The target is the MTTase N-terminal domain of ribosomal protein uS12 methylthiotransferase RimO from Caldicellulosiruptor saccharolyticus.

Target sequence: VKVGFVSLGCNKNLVDSEIMMGACKEAGFEITPNAEDADVIVINTCGFINDAKQESIDTILEMAEYKNKKCKFLIVTGCLSQRYKDDILKELPEVDAILGVKEMLKLPNVIKKLYE

Starting nanobody, numbered sequentially along the chain: QVQLQESGGGLVQAGGSLRLSCTTSGFSRGVPAMSWFRQAPGEEREFVGEIDSVLDTTRYADSVKGRFTISRDNAKNTFYLQMNSLKTEDTAVYYCARPKKLVSTTNPEFYDPWGQGTQVTVSS

The two are predicted to dock like this:
Amino acid sequence: VKVGFVSLGCNKNLVDSEIMMGACKEAGFEITPNAEDADVIVINTCGFINDAKQESIDTILEMAEYKNKKCKFLIVTGCLSQRYKDDILKELPEVDAILGVKEMLKLPNVIKKLYE
Amino acid sequence: QVQLQESGGGLVQAGGSLRLSCTTSGFSRGVPAMSWFRQAPGEEREFVGEIDSVLDTTRYADSVKGRFTISRDNAKNTFYLQMNSLKTEDTAVYYCARPKKLVSTTNPEFYDPWGQGTQVTVSS
């Protein structure tokens, strides 16, 4: 199972993505830089910053196109307000799971559960 | 189909305790997460708390934190809400509900199925 990461916004999100990549590698998942090769796409963003909200939505829509091809699951992670999580769930049904910052190390468990 | 049934509601004096049960049925596999909501007359359903075994988390609304505890018994397919130090403001119909997706949300719209509810009345 190949996991691809898309990190949006600030340097903190890049660091958080690297932490999640490490956890996925330790759990036996392969990391890919190419969305076309990913079985799971993880979008790491912060919805508290107004400028990032539209970029996040656009990115989710773009990555959701891969669910018509090889991508089986789409996961959104990051510093996400309740309102932003609600907006994603309502408007972007292609998203299979949403993880907050405190839950990032559980990403491998979430991927395993989605495959069950 | 997943079905949820609450039990354990009743009348209790302020300062007292009550334990609610949420029994699940109709599953081929275990239920990884369950939330409790409550609804007072004329109010919208309010998130109370959630237990999630995939995320390994338990979380609570600020209004009940430190007084309420959610637990589960996988052998009995049952989730529990232990309510301590009850206040008259806790009077409501209590529901258990399963989140539709692997996401931490307090919005009732994203839960299905729901139990039928059990009445908790806290007298002064």

All structures and binding effects described here come from computation, not from measurement.

What does S104M do in CDR3 of the starting nanobody, our first template?

Result: Predicted affinity decreases sharply. Binder Ser104 hydrogen-bonds through its backbone to target Lys85, whereas the mutant cannot be placed reliably on the target. Methionine has the same backbone, so its long, flexible side chain is the likely difficulty.

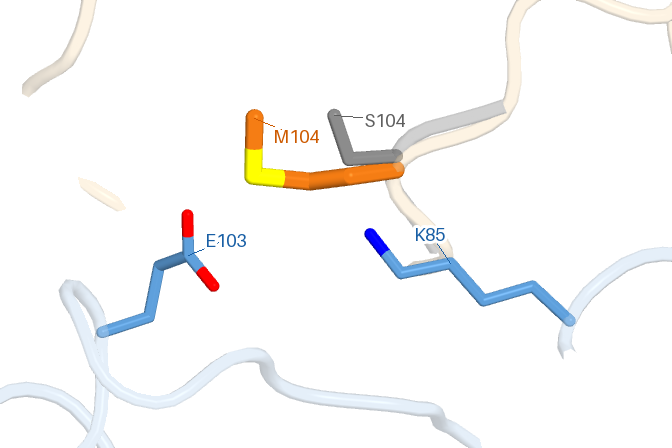
S104M is shown near target Lys85 and Glu103, with the old side chain gray, the new one orange and target residues blue. The close-ups each come from a single predicted structure, whose polar contacts are dashed; the text counts only contacts that most of the models share.

How does G30S in CDR1 compare with the template?

Result: It is predicted to strengthen binding and is carried forward. Gly30 only grazes target Lys113, while serine hydrogen-bonds to it through both backbone and side chain, which plausibly explains the gain.

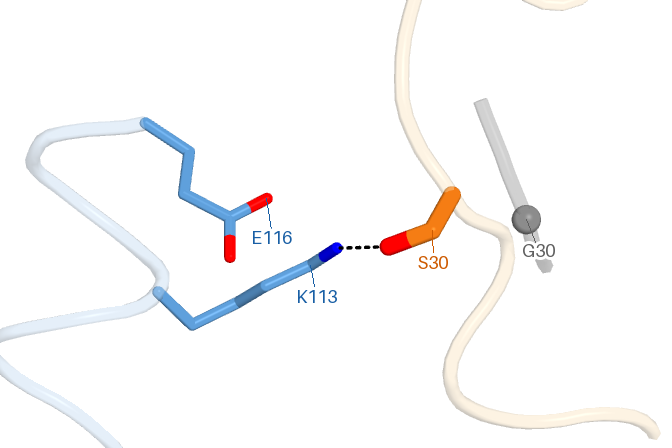
G30S is shown with target Lys113 and Glu116.

What about P32A, in the same loop?

Result: The calculation favors it, and Ala32 joins the template. Proline rests against target Lys113 and alanine hardly reaches it, so the contacts do not explain the improvement. Removing the ring may let the loop settle differently.

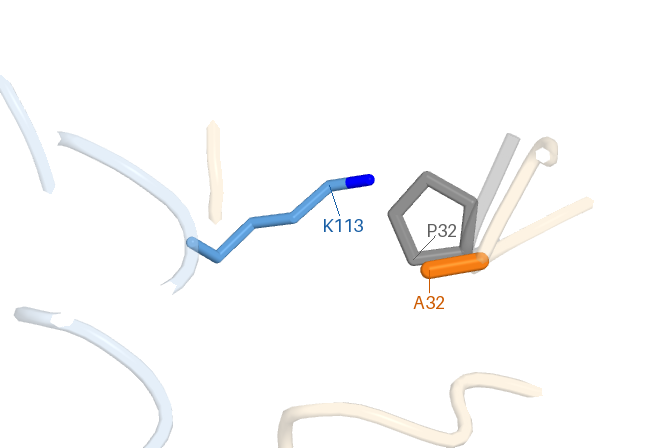
P32A is shown beside target Lys113.

What happens when F110R puts a charge into CDR3?

Result: The mutation is predicted to be very harmful. Phe110 lies against target Asp86, Leu89 and Lys90, and the mutant has no dependable binding geometry. Arginine could in principle pair with the aspartate, but it probably suits the leucine and lysine poorly.

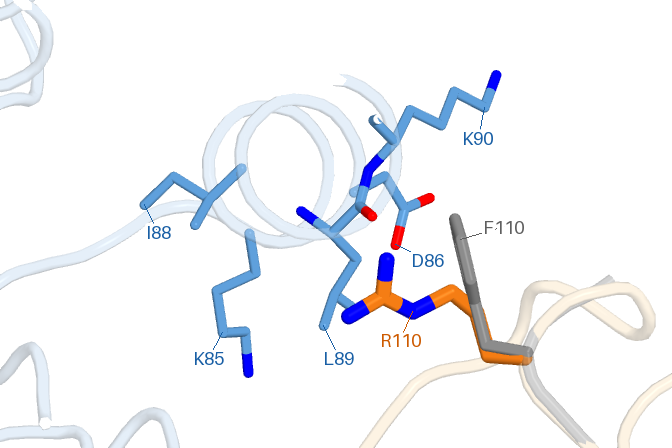
F110R is laid onto the template's pose, near target Asp86, Leu89 and Lys90.

How do D56Y in CDR2 and K101M in CDR3 fare together?

Result: The pair is strongly disfavored by the calculation. Asp56 forms a salt bridge with target Lys106, and Lys101 hydrogen-bonds to the backbone of target Pro93 and Val95. The new side chains cannot reproduce these interactions, and no trustworthy complex emerges. Either mutation could be responsible.

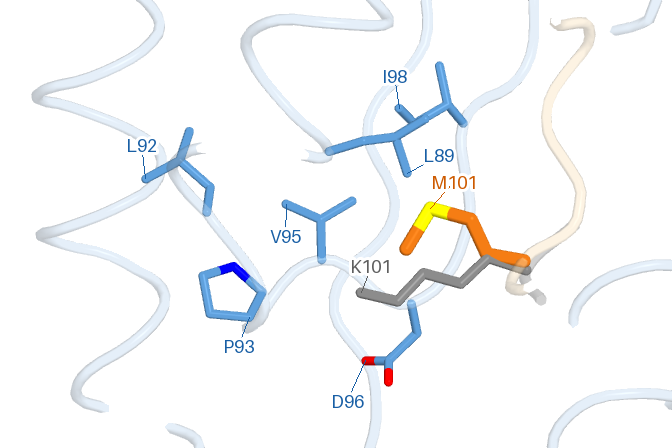
K101M, one of the two mutations, is shown near target Pro93, Val95 and Asp96.

What follows from F110L, which exchanges one hydrophobic side chain for another?

Result: Binding is predicted to weaken greatly. Leucine still touches target Asp86 and Leu89 but loses Lys90, and the template's hydrogen bond from binder Ser104 to target Glu103 also disappears. Taken with F110R, this suggests that the broad aromatic ring covers this target helix better.

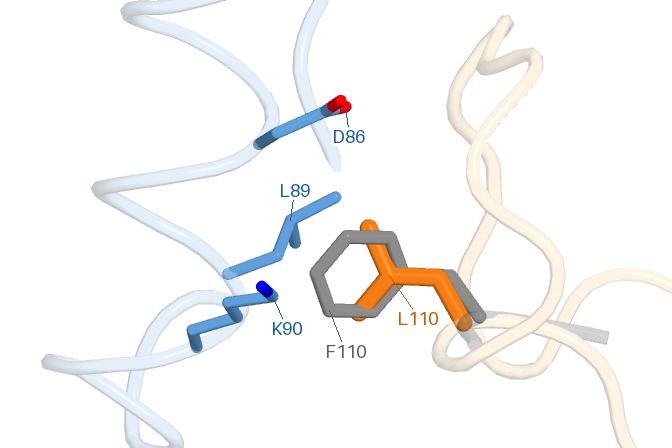
F110L is shown against target Asp86, Leu89 and Lys90.

What is the effect of K101I on its own?

Result: Predicted affinity drops steeply. Isoleucine has no amino group to offer the backbone carbonyls of target Pro93 and Val95, and the nanobody's placement becomes uncertain. This target loop seems to call for a long hydrogen-bond donor.

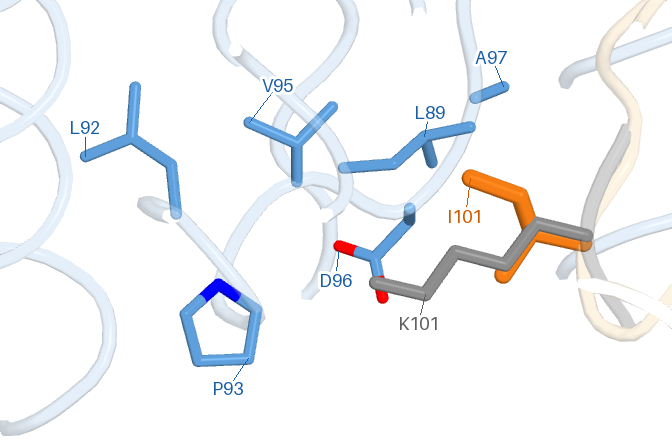
K101I is shown near target Pro93, Val95 and Asp96.

Suppose CDR3 takes two tyrosines, L102Y and T105Y: what then?

Result: The combination is predicted to be highly harmful. Leu102 sits among target Ala97, Val110, Lys113 and Leu114 and pairs backbone to backbone with Ile98. Binder Thr105 hydrogen-bonds to target Gln82 and Asp86. The mutant finds no convincing fit, perhaps through crowding, though the two effects cannot be separated.

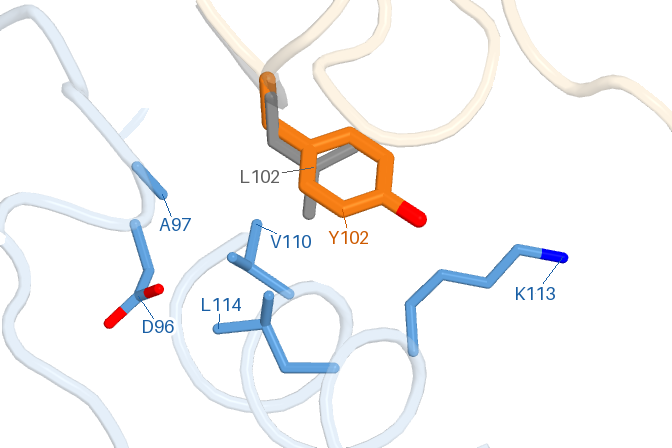
L102Y, one mutation of the pair, is shown among target Ala97, Val110, Lys113 and Leu114.

And if the CDR3 pair is S104Y with T105L?

Result: The calculation heavily disfavors this mutant, and its position on the target is unresolved. It gives up the small hydroxyl side chains that link Ser104 to target Glu103 and Thr105 to target Gln82 and Asp86. Added bulk or lost bonds at either position could be the cause.

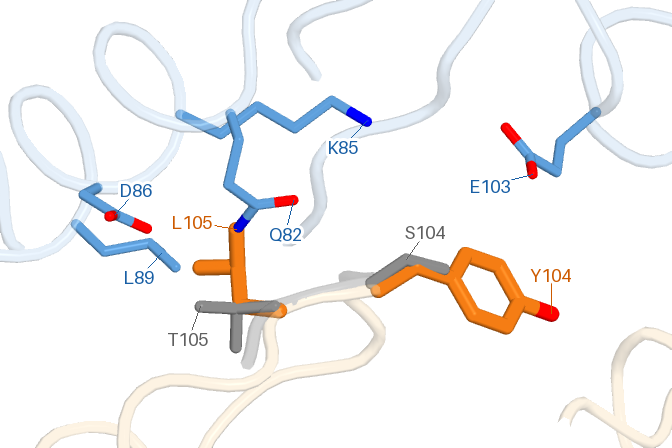
S104Y and T105L are shown with target Gln82, Lys85, Asp86, Leu89 and Glu103.

What comes of combining L55W in CDR2 with F110A in CDR3?

Result: A large decrease in affinity is predicted, with no reliable model of the complex. Tryptophan adds bulk where Leu55 meets target Glu103, while alanine removes the ring that covers target Asp86, Leu89 and Lys90. This mutant alone cannot tell us which matters more.

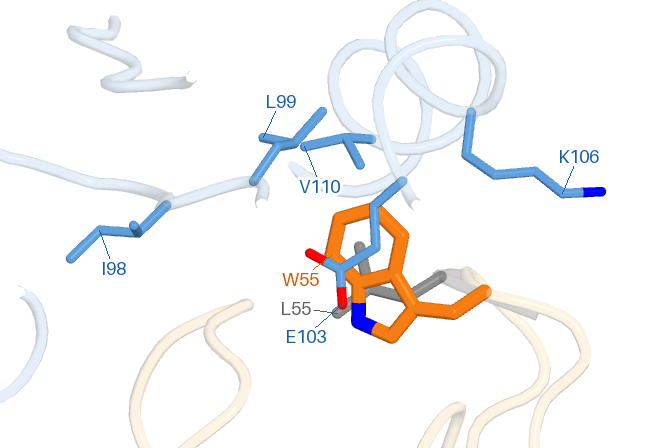
L55W, from the double mutant, is shown near target Leu99, Glu103 and Lys106.

Does L102I, a swap between isomers in CDR3, make a difference?

Result: It is predicted to be helpful, and the mutant becomes the template. Isoleucine keeps the contacts with target Ala97, Val110, Lys113 and Leu114, along with the backbone bond to Ile98. Unchanged partners leave the gain unexplained, although a beta-branched residue may favor the extended backbone that pairs with a target strand.

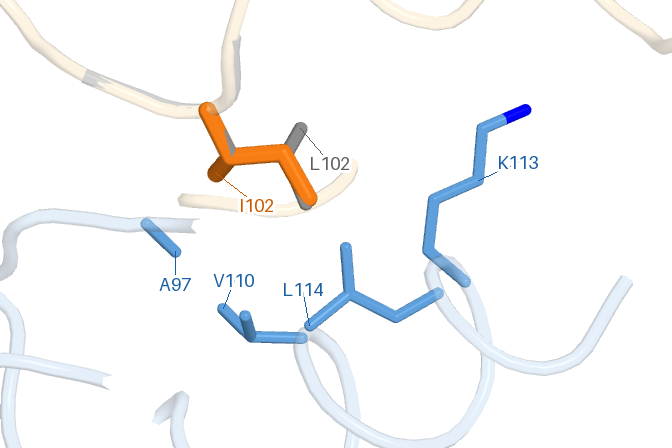
L102I is shown among target Ala97, Val110, Lys113 and Leu114.

Back in CDR1, how does S30I turn out?

Result: It is predicted to weaken binding substantially. The backbone bond to target Lys113 survives, but the side-chain bond goes, as does a distant one between binder Thr105 and target Gln82. Serine now outranks both glycine and isoleucine, which points to a role for its hydroxyl.

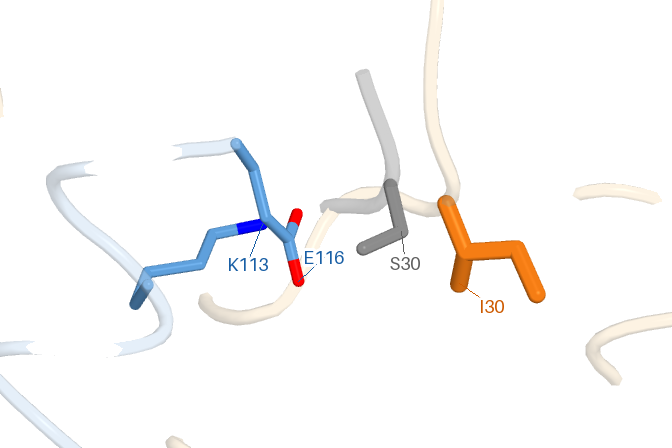
S30I is shown with target Lys113 and Glu116.

What does L55W do as a single mutation?

Result: Predicted affinity falls a long way. The template holds Leu55 against target Glu103, but with tryptophan the calculation cannot settle on a bound arrangement, possibly because the ring is too large. L55W may thus suffice to explain its earlier outcome with F110A, leaving the effect of that alanine unknown.

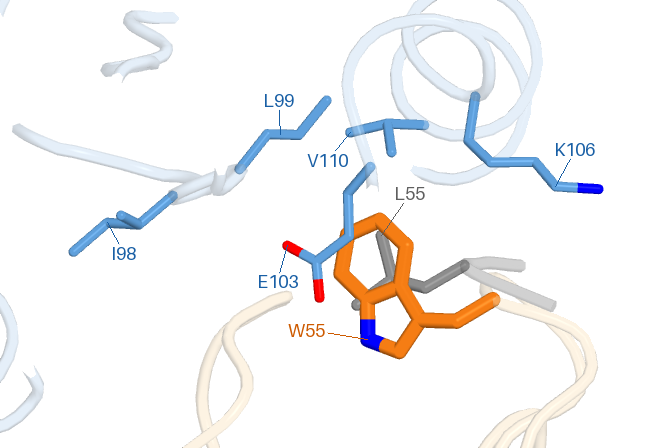
L55W is shown near target Ile98, Leu99, Glu103, Lys106 and Val110.

Where does I102F in CDR3 stand against the template?

Result: It is disfavored by the calculation. Phenylalanine keeps the same target partners, and binder Val103 even gains contacts with target Lys85 and Ala97. The contacts therefore do not account for the decline; the ring may simply match this site's shape less well.

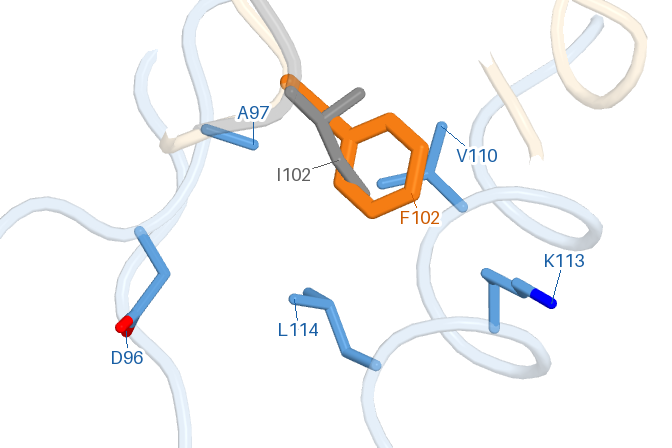
I102F is shown among target Ala97, Val110, Lys113 and Leu114.

What should we expect from the neighboring mutations K101R and I102W?

Result: Together they are predicted to weaken binding severely, and no credible docking remains. Arginine keeps the charge but reshapes the group that bonds to target Pro93 and Val95. Tryptophan may overfill the site between target Ala97 and Leu114, consistent with I102F, but neither mutation is tested alone.

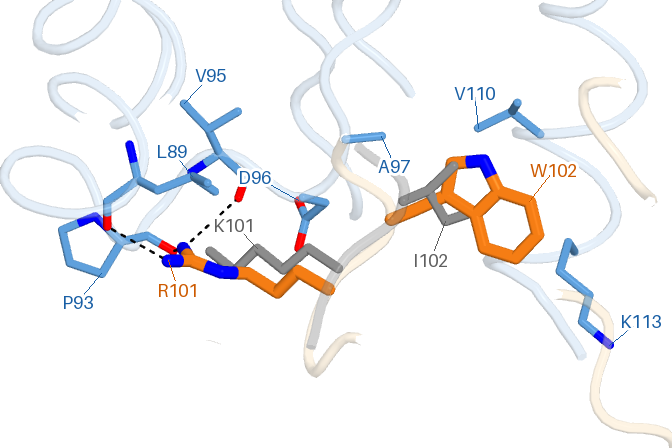
K101R and I102W are shown with target Pro93, Val95, Asp96, Ala97, Val110 and Lys113.

How does the template respond to R29K in CDR1 with S104I in CDR3?

Result: Predicted affinity increases, and both mutations are kept. Lys29 retains arginine's contact with target Glu116 and adds a hydrogen bond to its backbone, while binder Ser30 also gains a bond to that glutamate. Ile104 keeps the backbone bond to target Lys85 and lies against Glu103 instead of hydrogen-bonding to it.

These changes apparently outweigh the loss of binder Thr105's bond to target Asp86 and of binder Asp56's packing against target Lys106, where the salt bridge persists. Compact, branched isoleucine may fit where methionine does not, but the credit belongs to the pair.

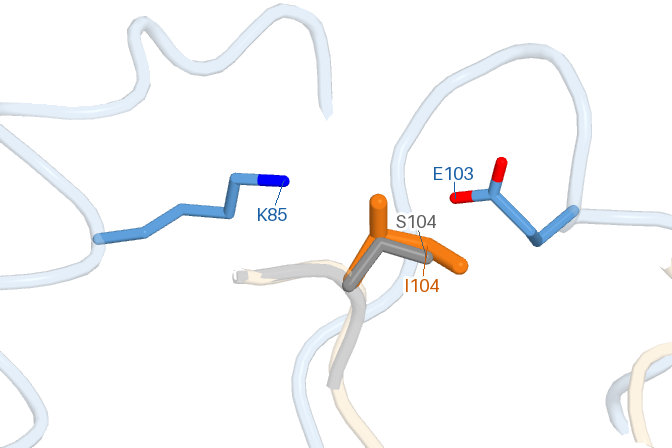
S104I, one of the two mutations, is shown with target Lys85 and Glu103.

The best design overall carries R29K, G30S, P32A, L102I and S104I. It is predicted to bind far better than the starting nanobody, with a confidently modelled interface.

Final sequence: QVQLQESGGGLVQAGGSLRLSCTTSGFSKSVAAMSWFRQAPGEEREFVGEIDSVLDTTRYADSVKGRFTISRDNAKNTFYLQMNSLKTEDTAVYYCARPKKIVITTNPEFYDPWGQGTQVTVSS

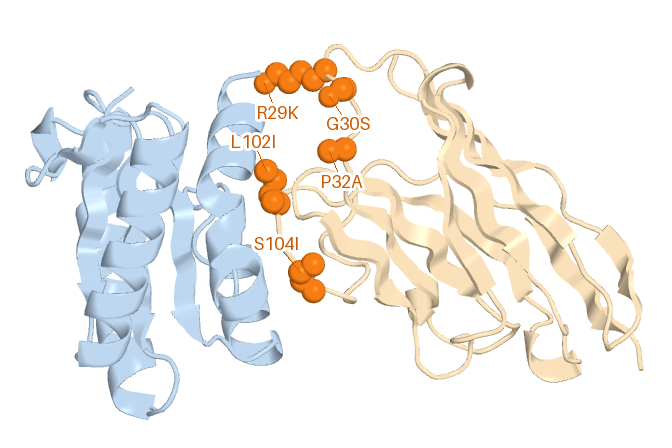
The whole final complex is shown with the target pale blue, the binder pale orange and the side chains that differ from the start as orange spheres.

What, then, does this target want from a binder? The predictions favor an interface built around CDR3. Lys101 donates hydrogen bonds to the target backbone at Pro93 and Val95. Ile102 pairs with target Ile98 and sets a branched aliphatic side chain into a largely hydrophobic patch, and Phe110 spreads its ring over target Asp86, Leu89 and Lys90. In CDR1, the calculation prefers a small hydrogen-bonding serine at 30 and alanine at 32, both beside target Lys113. Binder Lys29 and Ile104 are favored as a pair.

The model also retains binder Leu55 against target Glu103, Asp56 paired with target Lys106, and Thr105 bonded to target Gln82, though Asp56 and Thr105 are never varied alone. On the binder, the predictions argue against tryptophan at 55, aromatic rings at 102, methionine at 104, isoleucine at 30 or 101, and leucine or arginine at 110.